Engineer: The target is a cold shock domain-containing protein from the Terrabacteria group, possibly just one domain of it. The site is a face of beta strands and nearby loops, with aromatic side chains bordered by charged ones.

Target: MAAAIDDGKITKIKGSDRQTGTVLWYSSARGFGFITSQSGPDVFVHRRAIVDGSILQEGQIVDYVEVAGQKGPQADEVRVRTP

Starting nanobody: QVQLVESGGGLVQAGDSLRLSCAASGRTSSTSAYAWFRQAPGKEREFVAAILLRARFTYYADSVRGRFTISKDNAKNTVNLRMNSLKSEDTAIYYCAASIRRNYEEFPDPEGYNYWGQGTQVTVSS

Here is the predicted structure of the unmutated complex.
């Protein structure tokens, strides 16, 4: 299981390297928010990264792929999880 | 309890730079965010900049983006606001604020902050 870099971009591998976190805060008006990680700093999420059509709310459990961003780590391919 | 003391205000000319400092003391380990707000006479207190500590994220009001920089010095436990290219509309009392809300809710609004300093005056003349 590994991420691959393609043409200077991070290639996301579906189903691998996915992490679980909890929505800490999200503003649909501002188009971004944060997901808390159990082991690292809070992770930035932009609305374009939310792929299941959800509007995130505090306390929701999500899974996502962490990718490198210009201003630090961010979440991509974010989906709300239910048991 | 968190105590906040601002310093560094003063009278400057348009185009000048100024650095504000906010010394934080007390039980600061639970603090999730610091911010600067400002208030001009006859106006409501307005958001200037915030630093969200666990997220390592800084956020700025549109009116100051590109001119002001918020930072935190962990060794001195100070929150700094470097203000470049000052304009007369930047004239205000500047307040440091600290939040203990873990979820960053309302971080661009005064309601999101639990502790406030007494303020430092910045006056920009043309």
């Amino acid at each position: 299981m590994a991420a691959a870099i393609d043409d200077g971009k991070i290639t996301k591998i579906k189903g691998s390297d996915r992490q679980t976190g909890t929505v800490l805060w999200y503003s649909s008006a501002r188009g971004f928010g944060f997901i808390t990680s159990q082991s690292g700093p809070d992770v930035f999420v932009h609305r374009r990264a939310i792929v299941d059509g959800s509007i995130l709310q505090e306390g929701q459990i999500v899974d996502y792929v962490e990718v490198a961003g210009q201003k630090g780590p961010q979440a991509d391919e974010v989906r709300v999880r239910t048991p | 309890q968190v105590q906040l003391v601002e310093s560094g205000g003063g009278l400057v000319q348009a185009g000048d730079s100024l650095r504000l400092s906010c010394a934080a003391s007390g039980r600061t380990s639970s603090t999730s965010a610091y911010a600067w707000f400002r208030q001009a006479p006859g106006k409501e207190r307005e958001f200037v900049a915030a630093i969200l500590l666990r997220a390592r994220f800084t956020y700025y009001a549109d009116s100051v983006r590109g001119r002001f920089t918020i930072s935190k010095d962990n060794a001195k436990n100070t929150v700094n606001l470097r203000m470049n290219s000052l304009k007369s509309e930047d004239t205000a009392i500047y307040y440091c604020a600290a939040s203990i809300r873990r979820n960053y809710e309302e971080f661009p609004d005064p309601e999101g902050y639990n502790y406030w300093g007494q303020g430092t005056q910045v006056t920009v003349s043309s």

Analyst: The structures here are modeled, so every effect on binding is a prediction rather than a measurement. Numbering runs sequentially along each chain, not by an antibody scheme. Each step changes the parent sequence, meaning the best binder so far.

Engineer: Take Leu52Ala/Tyr59Asn in CDR2. Leu52 rests on target Phe34, while Tyr59 touches target Phe32 and hydrogen-bonds to Arg30. What happens?

Analyst: Predicted affinity falls, and the parent sequence stays. No reliable pose emerges, though smaller side chains probably cover those rings less well.

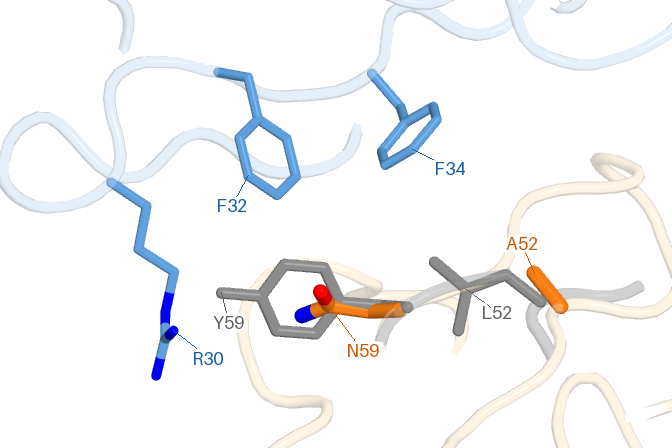
Leu52Ala/Tyr59Asn is overlaid on the parent pose near target Arg30, Phe32 and Phe34, with old side chains gray, new ones orange and target residues blue. Throughout, dashed lines are the polar contacts of just the one model drawn; the description keeps to bonds found in a majority of the models.

Engineer: What about Arg54Asn/Asn103Leu? Arg54 bonds to the backbones of target Gly40 and Asp42 and salt-bridges the latter. Asn103, in CDR3, hydrogen-bonds to target Glu58.

Analyst: The pair lowers predicted affinity and is dropped. The binder's placement is uncertain, but lost polar contacts could be responsible.

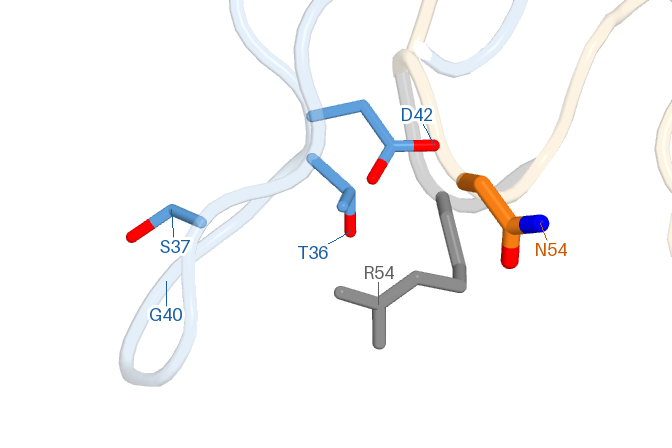
Arg54Asn is overlaid on the parent pose near target Gly40 and Asp42.

Engineer: And Thr31Val/Tyr59Phe/Pro108Asp? Thr31, in CDR1, has no stable contact, Tyr59 meets target Arg30 and Phe32, and CDR3's Pro108 leans on that arginine.

Analyst: Predicted affinity rises, making this the parent sequence. Phe59 nestles among target Phe32, Phe34 and Phe44, Asp108 salt-bridges target Arg30, and Val31 remains unengaged. Aromatic packing and charge pairing may both help, though neither is isolated.

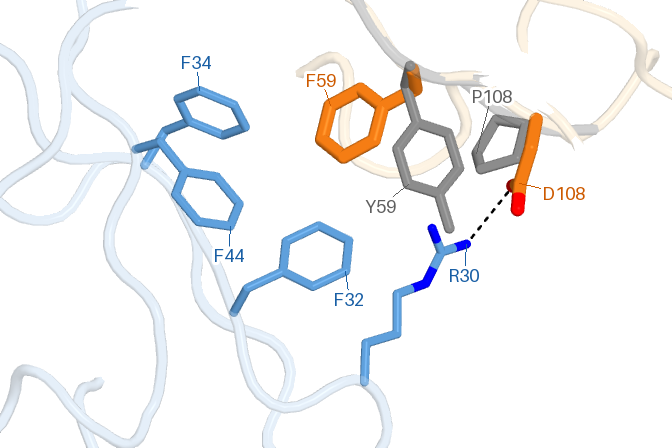
Tyr59Phe/Pro108Asp appears near target Arg30, Phe32, Phe34 and Phe44, with the old binder overlaid on the new pose.

Engineer: How about Phe59Trp/Asn103His? Phe59 sits on those three phenylalanines, and Asn103 now touches target Trp25.

Analyst: Predicted affinity falls, so neither is kept. Trp59 reaches target Lys71 but loses Phe34, while His103 meets target Leu24 and Glu58. The larger ring at 59 may fit the cluster poorly.

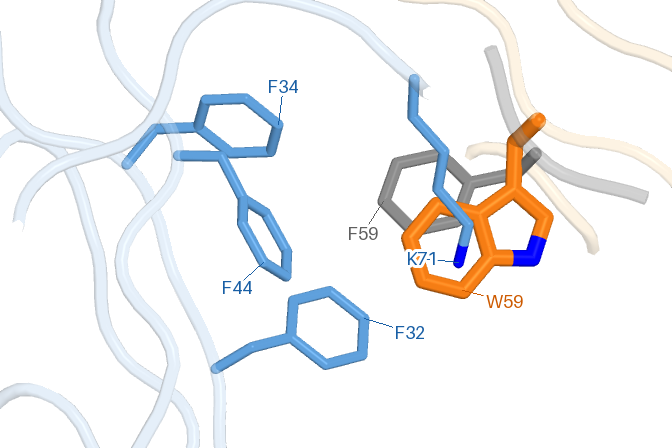
Phe59Trp is shown with target Phe32, Phe34, Phe44 and Lys71.

Engineer: Consider Ala55Ile/Arg56Ser/Tyr104Asn. Ala55 touches target Phe34 and Asp42, and Arg56 grazes target Lys71 through Pro73. Tyr104 lies against target Leu24, Trp25 and Phe34 and hydrogen-bonds to Asp42.

Analyst: The parent sequence stands, as predicted affinity falls. Ile55 adds target Pro41, but Ser56 has no lasting contact and Asn104 only brushes target Trp25. Losing the tyrosine ring is a plausible cost.

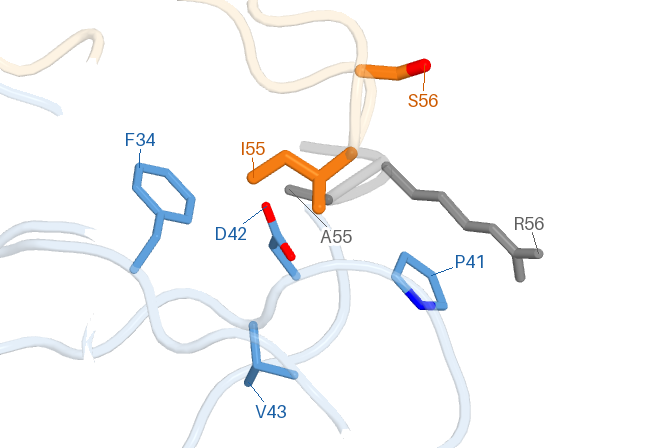
Ala55Ile/Arg56Ser is shown with target Phe34, Pro41 and Asp42.

Engineer: What does Leu52Met/Asp108Arg do? Leu52 contacts target Phe34, and Asp108 pairs with target Arg30.

Analyst: Predicted affinity falls sharply, and both are discarded. There is no dependable pose, but repulsion between binder Arg108 and target Arg30 is a reasonable guess.

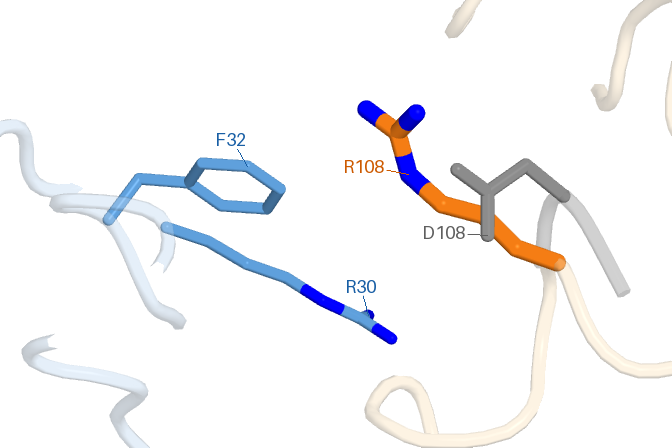
Asp108Arg is shown with target Arg30 and Phe32.

Engineer: And Arg54Tyr/Phe59Ser? Arg54 bonds to target Thr36, Gly40 and Asp42, while Phe59 covers the phenylalanine cluster.

Analyst: A steep fall in predicted affinity rules these out. The pose is unresolved, though serine presumably cannot replace the ring's hydrophobic packing.

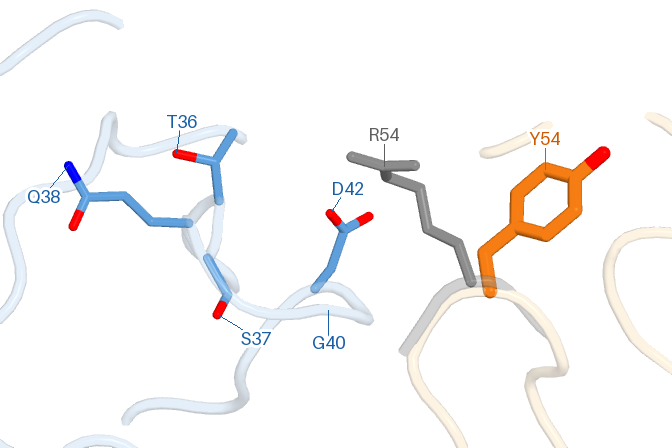
Arg54Tyr is shown with target Thr36, Gly40 and Asp42.

Engineer: Next is Ala55Asp/Phe57Arg/Glu105Phe. Ala55 adjoins target Phe34 and Asp42, Phe57 touches target Phe34, Phe44, Lys71 and Gly72, and Glu105 rests on target Trp25.

Analyst: Predicted affinity falls a long way, so the parent sequence holds. No clear pose forms. Like charges may contribute, with Asp55 near target Asp42 and Arg57 near target Lys71.

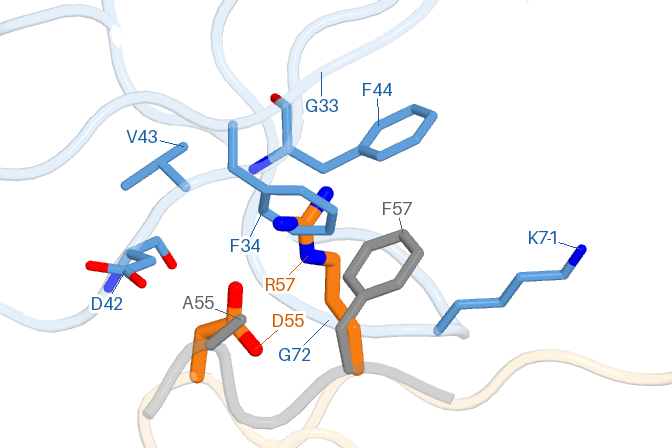
Ala55Asp/Phe57Arg is overlaid on the parent pose near target Phe34, Asp42, Phe44 and Lys71.

Engineer: What about Ala55Asn/Phe59Trp, where both old residues touch target Phe34?

Analyst: Predicted affinity falls, and the pair is set aside. The binder shifts, with Asn55 hydrogen-bonding to target Asp42 and Trp59 retaining only target Phe32. The new bond apparently cannot repay the lost packing.

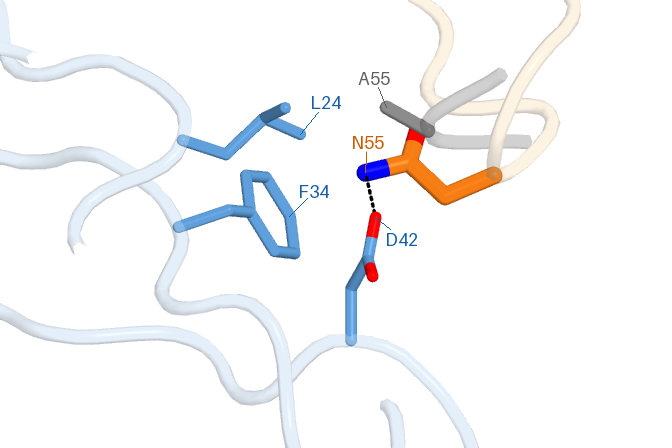
Ala55Asn appears near target Leu24, Phe34 and Asp42, with the old binder overlaid on the new pose.

Engineer: And Arg54Ser/Glu106Arg? Arg54 has its bonds to target Thr36, Gly40 and Asp42, while Glu106, in CDR3, has no steady partner.

Analyst: This time predicted affinity rises, and both carry forward. Ser54 keeps the backbone bond to target Asp42 and has another hydrogen bond in place of the salt bridge. Arg106 finds no partner either. The contacts don't explain the gain.

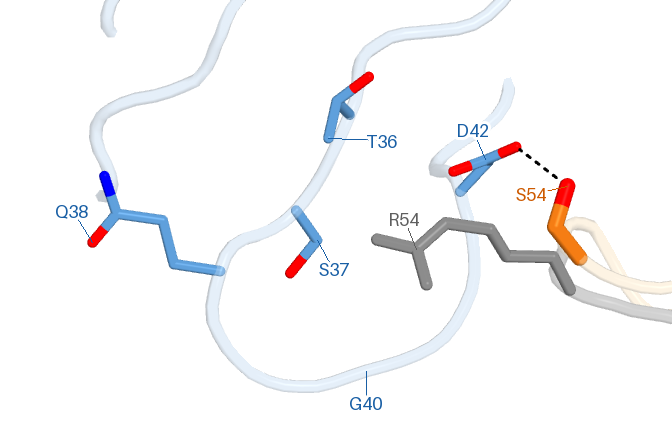
Arg54Ser is shown with target Thr36, Gly40 and Asp42.

Engineer: Then comes Ser32Glu/Ser54Arg. Binder Ser32, in CDR1, lacks a stable contact, and Ser54 bonds to target Asp42.

Analyst: Predicted affinity rises, giving a new parent sequence. Arg54 lies against target Asp42 and keeps the backbone bond, Arg56 settles onto target Pro73, and binder Glu32 stays unengaged. With Arg54 restored, the net gain over these two steps belongs to Ser32Glu/Glu106Arg, perhaps through loop shape or longer-range electrostatics.

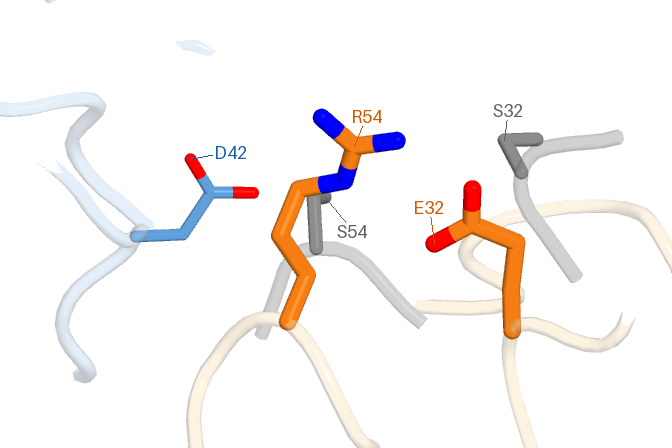
Ser32Glu/Ser54Arg is shown with target Asp42.

Engineer: How does Phe57Ser/Tyr104Leu fare? Phe57 now touches target Phe44, Lys71, Gly72 and Gln74, and Tyr104 meets target Trp25, Phe34 and Asp42.

Analyst: Predicted affinity falls steeply, and neither stays. In a shifted pose, Ser57 merely skims target Phe34 and Leu104 grazes target Trp25. The smaller side chains probably cannot fill the space the rings leave.

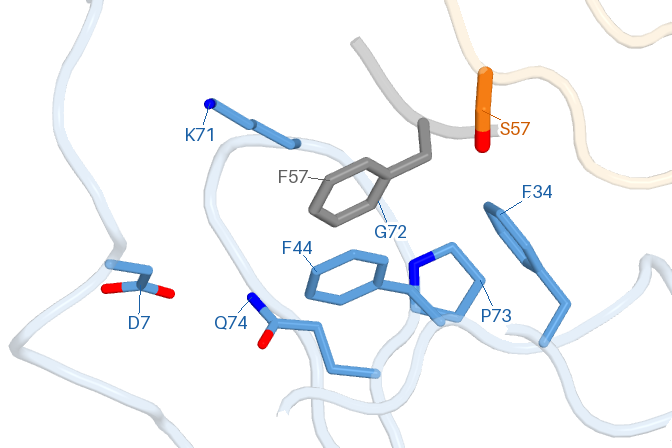
Phe57Ser is shown with target Phe34, Phe44, Lys71, Gly72 and Gln74.

Engineer: And Ala55Leu/Arg102Leu/Tyr104Val? Ala55 and Tyr104 both contact target Phe34 and Asp42, and CDR3's Arg102 salt-bridges that aspartate.

Analyst: The fall in predicted affinity is large, so all are dropped. Leu55 keeps alanine's partners, Leu102 disengages, and Val104 holds only target Trp25. Losing the ring and the bonds to target Asp42 likely hurts.

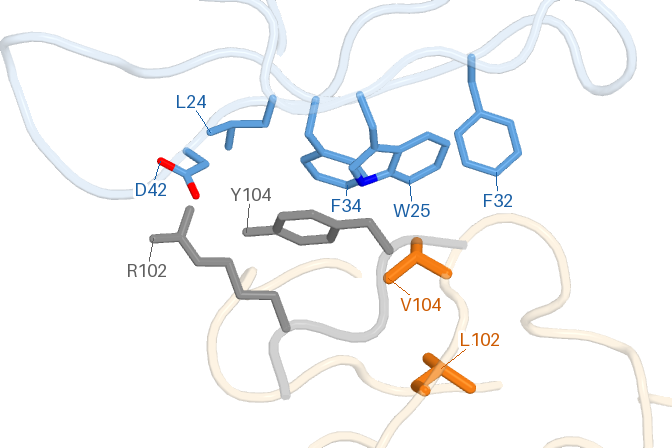
Arg102Leu/Tyr104Val is shown with target Trp25, Phe34 and Asp42.

Engineer: What of Arg56Ala/Glu105Ile? Arg56 touches target Pro41 and Pro73, bonds to the Asp42 backbone and salt-bridges Glu66. Glu105 hydrogen-bonds to target Trp25 and, through its backbone, Arg30.

Analyst: Predicted affinity falls heavily, leaving the parent sequence in place. The pose is uncertain, but neither new side chain can form polar bonds, which may explain it.

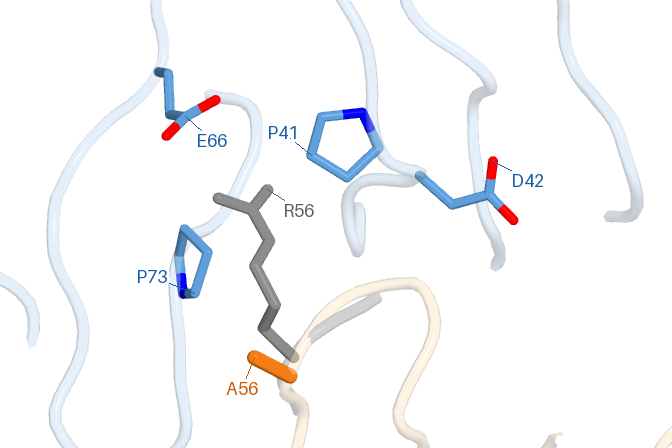
Arg56Ala is overlaid on the parent pose near target Pro41, Asp42, Glu66 and Pro73.

Engineer: And Phe57Asp/Tyr104Arg? Phe57 lies by target Phe44 and Lys71, and Tyr104 by target Trp25, Phe34 and Asp42.

Analyst: These are rejected, with predicted affinity falling sharply and no trustworthy pose. Even with opposite charges nearby, charged side chains seem poor substitutes for rings on this aromatic surface.

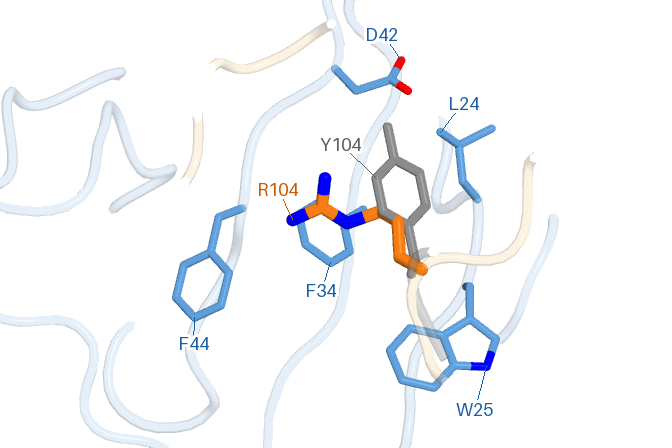
Tyr104Arg is overlaid on the parent pose near target Trp25, Phe34 and Asp42.

Engineer: What about Arg56Phe/Phe59Ile? Arg56 spans target Pro41, Asp42, Glu66 and Pro73, while Phe59 touches target Ile5 and the three phenylalanines.

Analyst: Predicted affinity falls, so the parent sequence remains. Phe56 keeps only target Pro41, and Ile59 only target Ile5. The lost salt bridge and aromatic packing probably both matter.

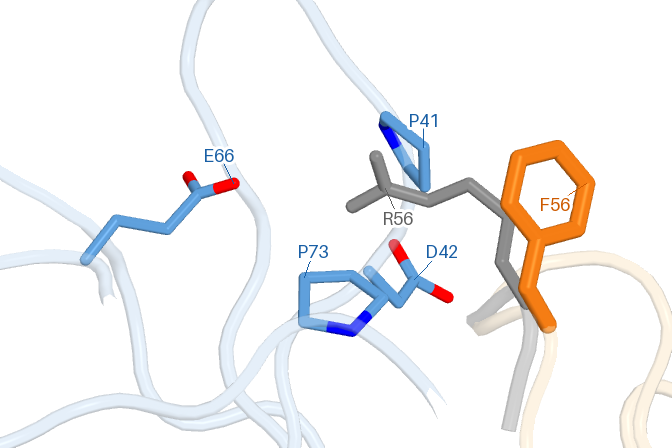
Arg56Phe is shown with target Pro41, Asp42, Glu66 and Pro73.

Engineer: Which design is best overall?

Analyst: The one carrying Thr31Val/Ser32Glu/Tyr59Phe/Glu106Arg/Pro108Asp. Its predicted affinity is far above the starting nanobody's, and its interface is modeled with confidence.

Final nanobody: QVQLVESGGGLVQAGDSLRLSCAASGRTSSVEAYAWFRQAPGKEREFVAAILLRARFTFYADSVRGRFTISKDNAKNTVNLRMNSLKSEDTAIYYCAASIRRNYERFDDPEGYNYWGQGTQVTVSS

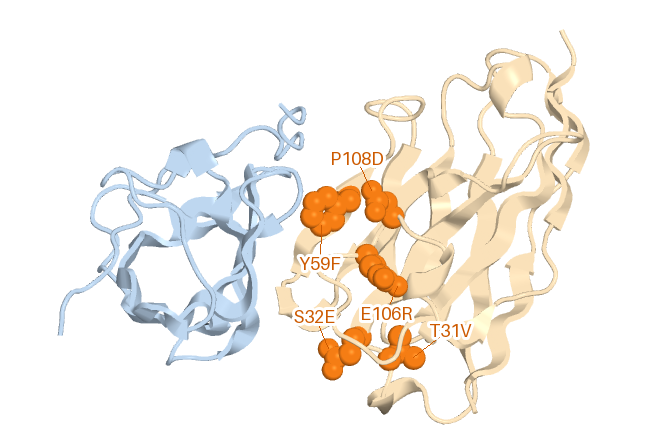
The whole final complex shows the target in pale blue and the binder in pale orange, with side chains that differ from the start as orange spheres.

Engineer: So what does this target want from a binder?

Analyst: The predictions favor an aromatic core of binder Phe57, Phe59 and Tyr104 over target Trp25, Phe32, Phe34 and Phe44, supported by binder Leu52, Phe107 and a small Ala55. Around it they favor complementary charges, with binder Arg56, Arg65, Arg102 and Asp108 facing target Glu66, Asp6, Asp42 and Arg30, respectively. Binder Glu105 adds a hydrogen bond to target Trp25, and position 54 keeps its backbone bond to target Asp42 as either arginine or serine.

They disfavor replacing the core rings with small, aliphatic or charged side chains, enlarging position 59 to tryptophan, and bringing like charges together. Since every step combines changes, each single-position preference remains an inference.